# Swapping side chains on a nanobody against a MerR family regulator

The target is a MerR family transcriptional regulator from Bacillota, possibly a single domain of it.

Target sequence: MENNVQTHLTSGQFAKVMGVSKDTLFHYDRLGILSPEFKAENGYRYYSINQIDVFKVISILKELEIPLKEIKEYLNKRSPHELIVLLEKEEAMLNSKIKQLQKMKSIISEKKRITQAATEIISTDIIIETDCQAKCDSSCVKDS

Starting nanobody, numbered sequentially along the chain: EVQLVESGGGLVQAGGSLRLSCVASGIISSNSAMAWYRQPPGNERDWVATIDGPDTWYADSVKGRFTVSRDNAKNTLYLQMNSLEPEDTATYYCWDLKNDIWGQGTLVTVSS

This is the structural model for those sequences.
Amino acid sequence: MENNVQTHLTSGQFAKVMGVSKDTLFHYDRLGILSPEFKAENGYRYYSINQIDVFKVISILKELEIPLKEIKEYLNKRSPHELIVLLEKEEAMLNSKIKQLQKMKSIISEKKRITQAATEIISTDIIIETDCQAKCDSSCVKDS
Amino acid sequence: EVQLVESGGGLVQAGGSLRLSCVASGIISSNSAMAWYRQPPGNERDWVATIDGPDTWYADSVKGRFTVSRDNAKNTLYLQMNSLEPEDTATYYCWDLKNDIWGQGTLVTVSS
């Protein structure tokens, strides 16, 4: 039974949707990480729309520097429980990084505040010094 | 901008050895997967080997004869090719998965 809704994309279409080159898709296929659902008689390779979510998972895990081998092992098991465990681990790691970035932001904000306060003091000193210099030039022409 | 430059290709007798190098001219992640491909004369580019951190992967045709390795301090990817056969004659390219960039290639010719 044919599906009247588009459910498959050529390698080129899939690469464009995911924002990667076909070379990346072919590489994942060669490593057995993600393969086209079928190869048509015309030689074109087709990915299903359902594989978009799988590719997004691969991309997130790779951005978090998880080795391709571990990504492949996870995908081969395809256990919902194991996916939950992996995602919980990654969520905890992201929360830790968020806390680190928030600390850094706080440090930068405090340094900015201190620097701004110092700039205000320097500006006040410049105004006073400028007034003194003008007066000094008037009365300090003492050559005598 | 990252650029990849391969070197070490040349003419070698069957049974001989060569070591290819691929030097990156920019900062690449030490955890980025990198690969070697080869294009035999008149044929399409074919996968040879991949390295991703401690893990390595090889095409069946080179398994046991080729070794991919990486020196992160030198931003250099290596391919040690032993027991070379005439069928290994090809232009060899390195590829960085994360940046999706290719080198210019280095020609390896294995004579019988």
């Amino acid at each position: 039974m044919e599906n009247n809704v588009q459910t498959h994309l050529t390698s080129g279409q899939f690469a464009k949707v995911m924002g990667v080159s076909k070379d990346t898709l072919f590489h994942y296929d060669r490593l057995g990480i993600l393969s086209p659902e079928f190869k048509a008689e015309n030689g074109y390779r087709y990915y299903s729309i359902n594989q978009i979510d799988v590719f997004k998972v691969i991309s997130i895990l790779k951005e978090l520097e998880i080795p391709l081998k571990e990504i492949k092992e996870y995908l081969n098991k395809r256990s919902p429980h194991e996916l939950i465990v992996l995602l919980e681990k990654e969520e905890a790691m992201l929360n830790s990084k968020i806390k680190q970035l928030q600390k850094m932001k706080s440090i930068i904000s405090e340094k900015k505040r201190i620097t701004q306060a110092a700039t205000e003091i320097i500006s006040t000193d410049i105004i006073i010094e400028t007034d003194c210099q003008a007066k000094c030039d008037s009365s300090c022409v003492k050559d005598s | 901008e990252v650029q990849l430059v391969e070197s070490g290709g040349g003419l070698v007798q069957a049974g001989g050895s060569l070591r290819l190098s691929c030097v990156a001219s920019g900062i690449i992640s030490s955890n980025s997967a990198m690969a070697w491909y080869r294009q035999p004369p008149g044929n399409e580019r074919d996968w040879v080997a991949t390295i991703d951190g401690p893990d390595t992967w090889y095409a069946d045709s080179v398994k046991g004869r080729f070794t991919v390795s990486r020196d992160n301090a030198k931003n250099t990817l290596y391919l040690q090719m032993n027991s070379l056969e005439p069928e290994d004659t090809a232009t060899y390219y390195c590829w960085d998965l994360k940046n999706d960039i290719w080198g210019q290639g280095t020609l390896v010719t294995v004579s019988s």

Every structure and outcome here comes from computation, with nothing measured in a lab.

## 1. Position 53 in CDR2

The first candidate swaps glycine 53 to histidine and is predicted to bind better. Glycine makes no lasting contact with the target, and histidine only grazes its loop residue Pro67, too little to explain the gain. This candidate becomes the parent sequence.

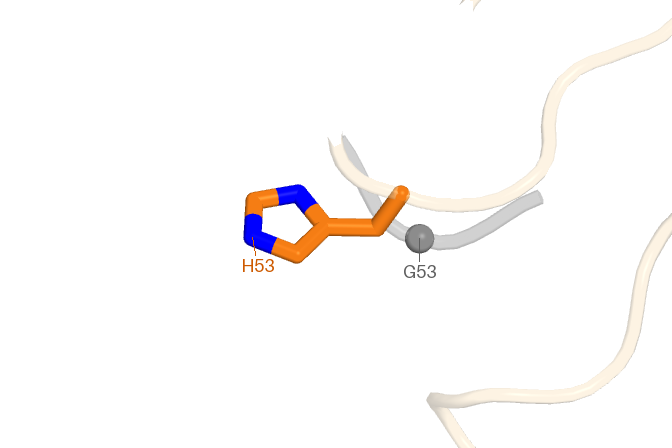
Glycine 53 to histidine, with no target residue near enough to draw; close-ups show old side chains in gray, new ones in orange and target residues in blue. Throughout, dashed lines are the polar contacts of just the one model drawn; only those that persist from model to model count as bonds in the text.

## 2. Positions 29, 33, 53 and 57

With serine 29 to proline, alanine 33 to phenylalanine, histidine 53 to leucine and tryptophan 57 to phenylalanine, the modelled interface deteriorates sharply. Phe33 reaches the target's His27, Lys62 and Leu68, but Phe57 gives up Leu68, and the binder's Thr50 and Leu97 lose Leu31 and Tyr28, respectively. The bulky Phe33 may disturb its neighbors, though no swap can be singled out. The parent stays.

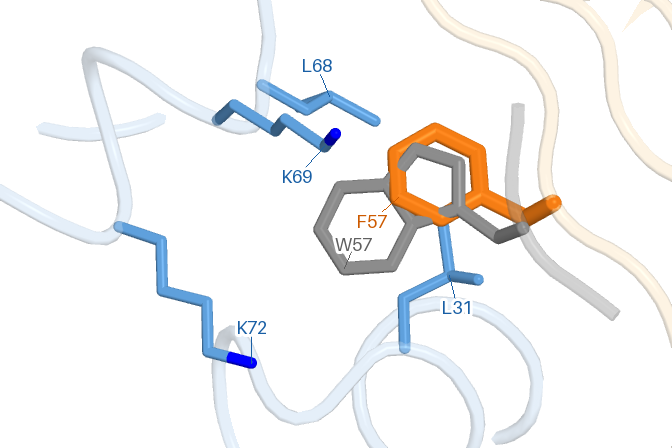
Tryptophan 57 to phenylalanine, beside the target's Leu31, Leu68, Lys69 and Lys72.

## 3. Position 100 in CDR3

Swapping aspartate 100 to tyrosine makes predicted affinity decrease steeply. Aspartate hydrogen-bonds to the target's Ser21, although it sits near the like charge of Asp23. With tyrosine, the binder has no reliable modelled placement. The large ring may not fit, and the swap is dropped.

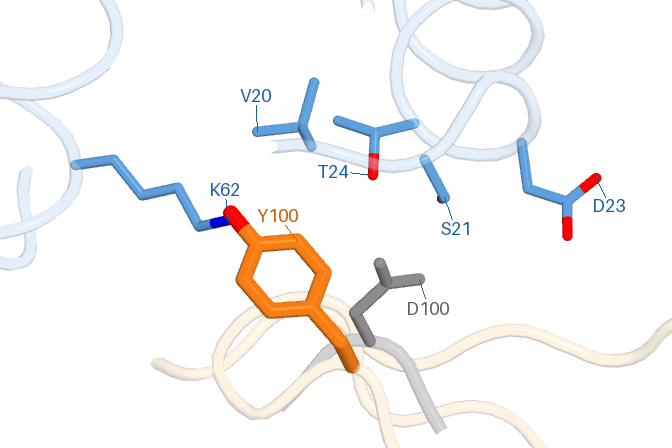
Aspartate 100 to tyrosine, near the target's Val20, Ser21, Asp23 and Thr24.

## 4. Position 100 again

Changing aspartate 100 to histidine leaves predicted binding essentially unchanged. The bond to the target's Ser21 gives way to one with Thr24, plus contact with Val20. This position apparently needs no negative charge and can hold a smaller polar ring. The parent keeps aspartate.

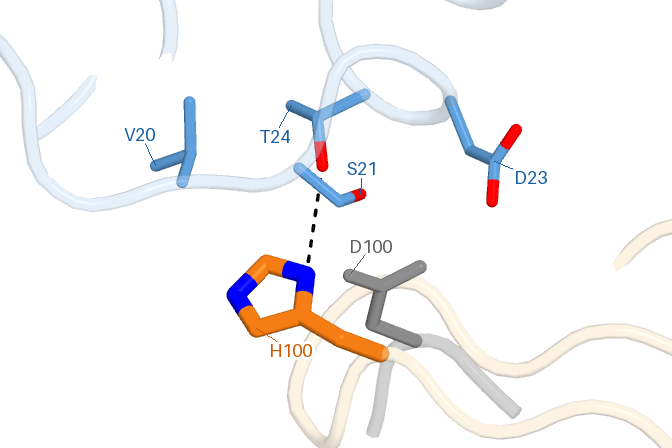
Aspartate 100 to histidine, with the target's Val20, Ser21, Asp23 and Thr24.

## 5. Position 52 in CDR2

The candidate with aspartate 52 to leucine is predicted to bind worse. Aspartate hydrogen-bonds to the backbone of the target's Leu68, which a leucine side chain cannot do. Leu52 rests against Lys62 instead, and the binder shifts: its Asp55 takes over the backbone bond but leaves Lys69, while its Asn31 loses Glu65. Asp52 seems to hold the loop in register, and it stays.

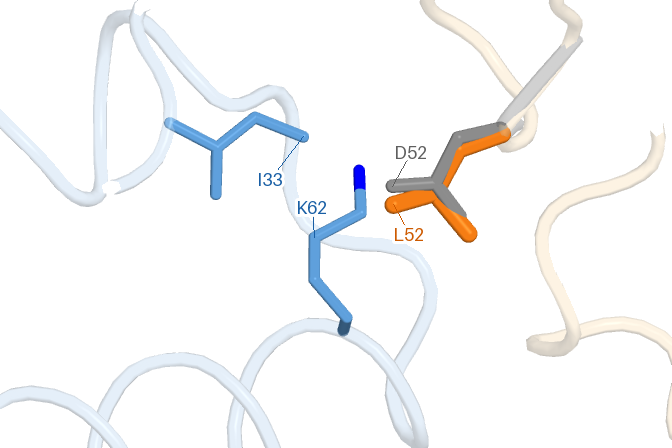
Aspartate 52 to leucine near the target's Ile33 and Lys62, with the old binder laid onto the new pose.

## 6. Position 31 in CDR1

Predicted affinity holds about level when asparagine 31 is swapped to lysine. Both lie against the target's Glu65, but only asparagine hydrogen-bonds to it. Despite their opposite charges, lysine and Glu65 form no salt bridge in the model. The parent is kept.

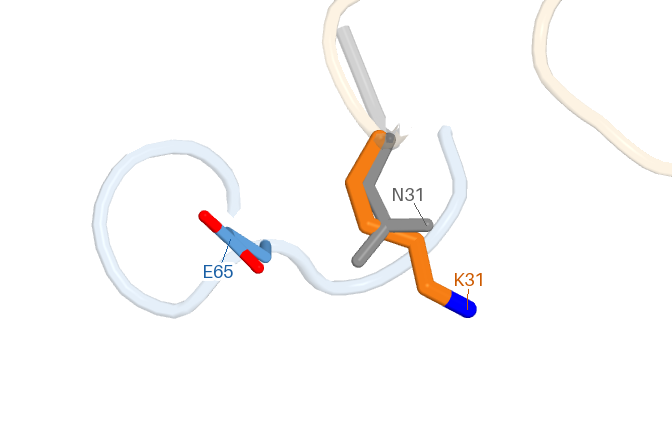
Asparagine 31 to lysine, beside the target's Glu65.

## 7. Positions 29, 35, 55 and 97

This candidate combines serine 29 to leucine, alanine 35 to valine, aspartate 55 to arginine and leucine 97 to glutamate, and predicted binding is greatly reduced. No dependable complex emerges. In the parent, Asp55 lies against the target's Lys69, and Leu97 against Thr24, Tyr28 and Leu68. Arginine could repel that lysine, and glutamate could be costly to bury, but neither is tested alone. None of the swaps is kept.

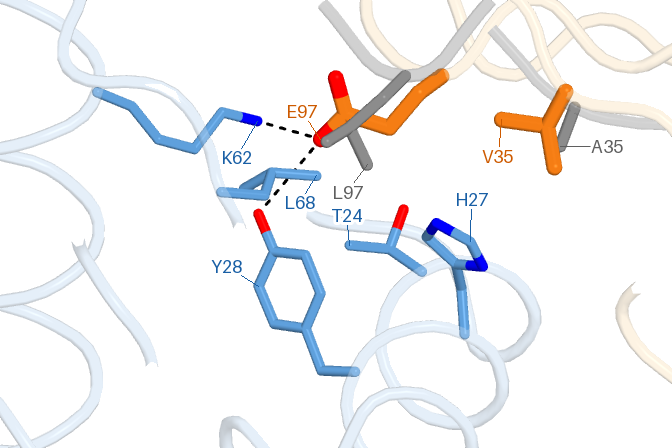
Leucine 97 to glutamate and alanine 35 to valine, near the target's Thr24, His27, Tyr28 and Leu68.

## 8. Position 95 in CDR3

On swapping tryptophan 95 to asparagine, the modelled interface deteriorates. Tryptophan spans Asp23, Thr24 and His27 on a target helix, whereas asparagine holds no lasting contact. The binder's Tyr37 and Trp47 also lose packing against His27 and Leu31, respectively, so the broad ring probably supports the surrounding interface. Tryptophan stays.

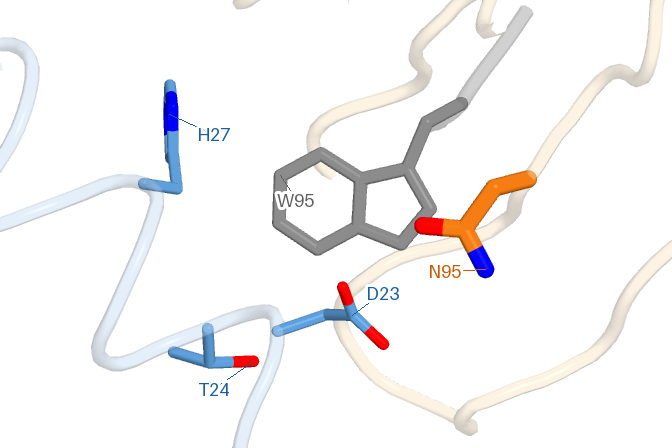
Tryptophan 95 to asparagine, facing the target's Asp23, Thr24 and His27.

## 9. Position 97 in CDR3

With leucine 97 to tyrosine, the nanobody is predicted to bind far worse. Leucine nestles among the target's Thr24, Tyr28 and Leu68, while the tyrosine variant cannot be placed with confidence. A rigid ring with a hydroxyl tip may be too much for that space. The parent stands.

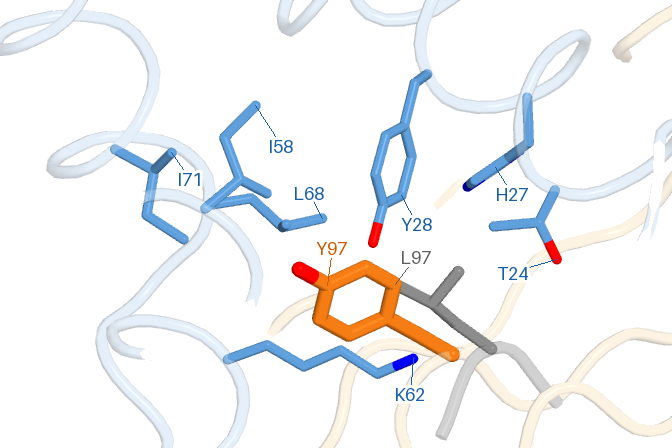
Leucine 97 to tyrosine, among the target's Thr24, His27, Tyr28, Lys62 and Leu68.

## 10. Positions 31, 57, 95 and 97

Together, asparagine 31 to histidine, tryptophan 57 to phenylalanine, tryptophan 95 to tyrosine and leucine 97 to methionine decrease predicted affinity. The binder shifts. Tyr95 hydrogen-bonds to the target's Ser21 but lacks tryptophan's contacts with Thr24 and His27, and His31 leaves Glu65. Phe57 and Met97 now meet His27, while the framework's Tyr37 trades it for Asp23. The new arrangement seems a poorer fit, and it is set aside.

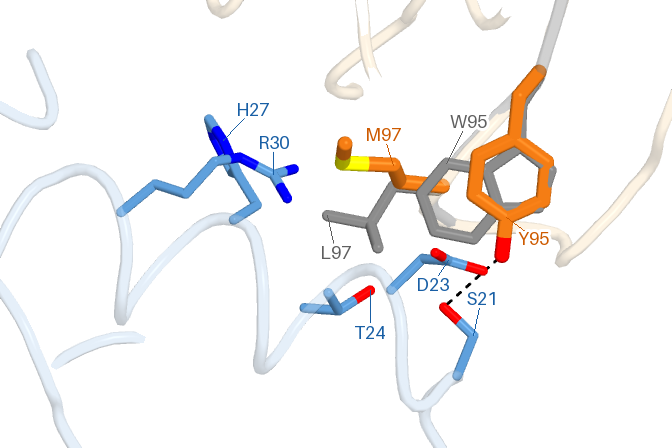
Leucine 97 to methionine and tryptophan 95 to tyrosine near the target's Ser21, Asp23 and His27, with the old binder laid onto the new pose.

## 11. Position 53 again

Histidine 53 to isoleucine leaves predicted binding about the same. The faint contact with the target's Pro67 disappears, suggesting that histidine's earlier advantage over glycine does not depend on it. Either side chain might help by restraining the loop. Histidine remains in the parent.

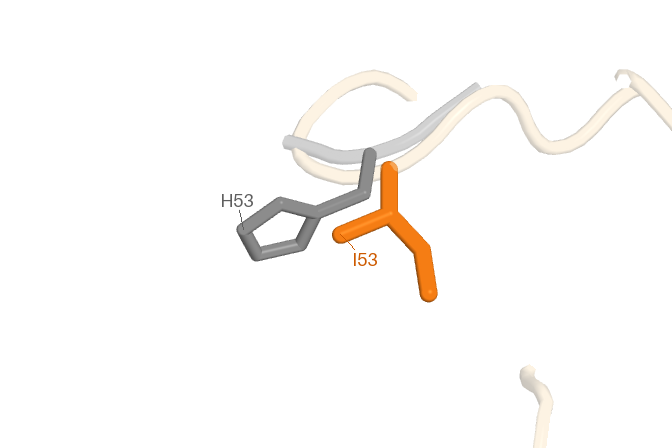
Histidine 53 to isoleucine, with no target residue close enough to draw.

## 12. Positions 31, 52, 97 and 100

Next come asparagine 31 to aspartate, aspartate 52 to tyrosine, leucine 97 to threonine and aspartate 100 to glutamine, and the modelled interface deteriorates severely. The binder finds no trustworthy position. Asp31 could repel the target's Glu65, Tyr52 replaces the side chain bonded to Leu68's backbone, and Thr97 offers less nonpolar surface. Any of these might contribute, and the parent is retained.

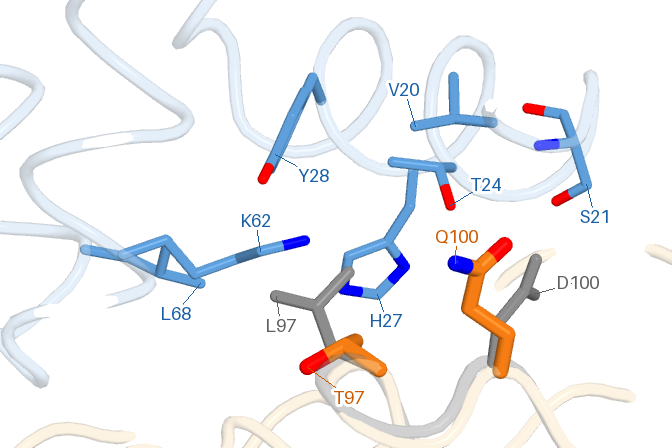
Leucine 97 to threonine and aspartate 100 to glutamine near the target's Ser21, Thr24 and Tyr28, with the variant laid onto the earlier design's pose.

## 13. Positions 53, 57, 97 and 98

A candidate carrying histidine 53 to arginine, tryptophan 57 to methionine, leucine 97 to methionine and lysine 98 to serine is predicted to bind worse. Met57 keeps the target's Leu31 but loses Leu68 and Lys69, and Met97 keeps Tyr28 and Leu68 but loses Thr24. Arg53 only skims Pro67, and Ser98 makes no stable contact. These changes do not reveal which swap is responsible, and the parent stays.

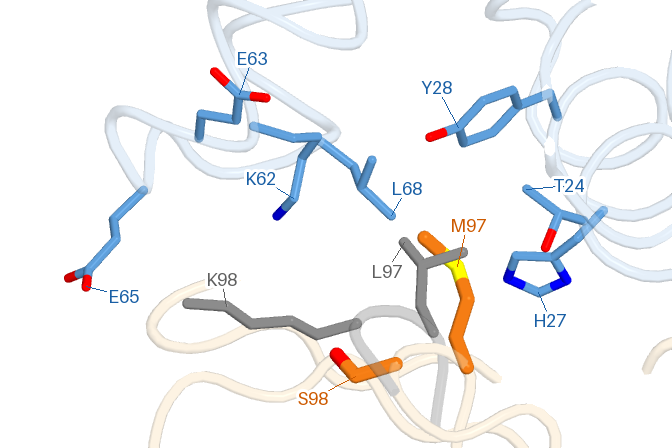
Leucine 97 to methionine and lysine 98 to serine, near the target's Tyr28, Lys62, Glu63 and Leu68.

## 14. Positions 54 and 97

Pairing proline 54 to glycine with leucine 97 to methionine increases predicted affinity. Met97 retains only the target's Tyr28, and neither residue at position 54 makes lasting contact. Next door, however, the binder's His53 now sits against Pro67 and hydrogen-bonds to the backbone of Glu65. Glycine may free CDR2 to settle onto this target loop, though the two swaps share the credit. This is the new parent sequence.

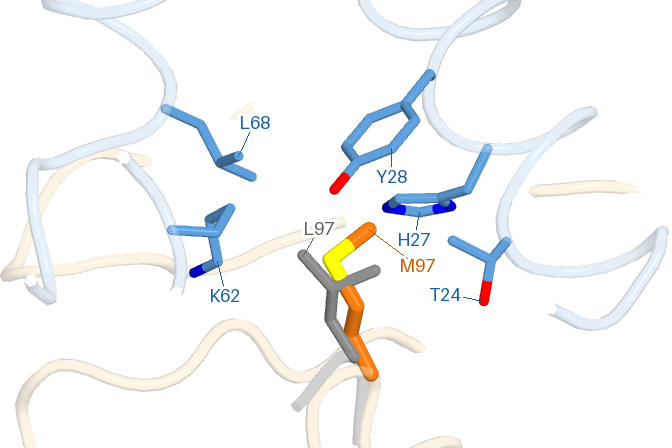
Leucine 97 to methionine, among the target's Thr24, His27, Tyr28, Lys62 and Leu68.

## 15. Positions 33, 57, 98 and 100

With alanine 33 to proline, tryptophan 57 to methionine, lysine 98 to asparagine and aspartate 100 to asparagine, predicted binding is improved. Pro33 fits against the target's Leu68, and Asn98 hydrogen-bonds to Lys62, which lysine would tend to repel. Asn100 gives up the bond to Ser21 but removes the negative charge beside Asp23. Met57 touches only Leu31, while the framework's Tyr37 and Trp47 gain Phe26 and His27, respectively. The gain belongs to the set, and all four swaps are carried forward.

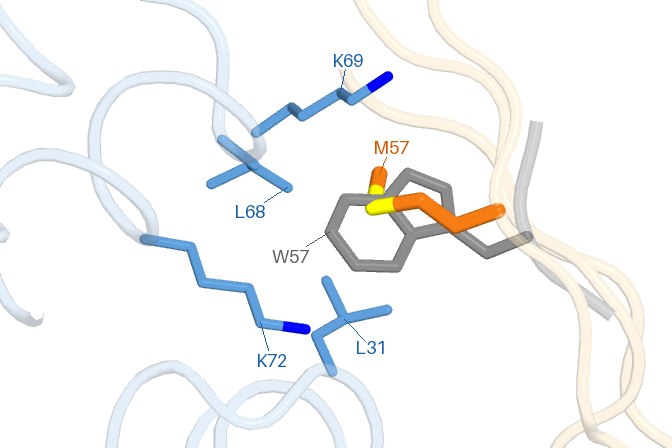
Tryptophan 57 to methionine, beside the target's Leu31, Leu68, Lys69 and Lys72.

## What this target wants

Candidate 15 is the best design overall. It has a confidently modelled interface and is predicted to bind far better than the starting nanobody.

Final sequence: EVQLVESGGGLVQAGGSLRLSCVASGIISSNSPMAWYRQPPGNERDWVATIDHGDTMYADSVKGRFTVSRDNAKNTLYLQMNSLEPEDTATYYCWDMNNNIWGQGTLVTVSS

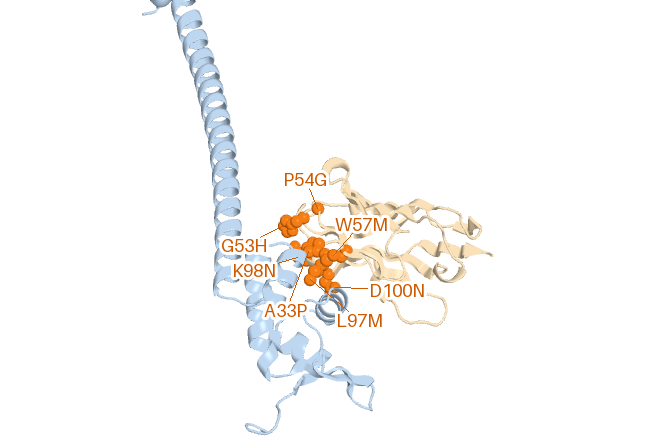
The final complex, with the target in pale blue, the binder in pale orange and side chains that differ from the start as orange spheres.

Against the target's helical surface from Asp23 to Leu31, the predictions favor broad aromatic side chains. The binder's Trp95 covers Asp23, Thr24 and His27, flanked by Tyr37, Trp47 and Trp102. Tyr37 and Thr50 hydrogen-bond to His27, and Asp46 forms a salt bridge with Arg30. Of these binder residues, only Trp95 is tested by a swap.

Along the target's stretch from Lys62 to Lys69, they favor hydrogen-bonding partners: Asp52 for Leu68's backbone, Asn31 and His53 for Glu65, and Asn98 for Lys62. Position 97 suits a nonpolar, nonaromatic side chain, leucine or methionine, against the target's Tyr28. Pro33, Gly54, both methionines, Asn98 and Asn100 are supported only in combination, and Met57 and Met97 also appear in candidates predicted to bind worse.

The predictions argue against tyrosine at 97 or 100, a small polar residue in place of Trp95, and leucine in place of Asp52. They are more tolerant of lysine at 31, isoleucine at 53 and histidine at 100, each of which makes little difference in the parent where it is tried.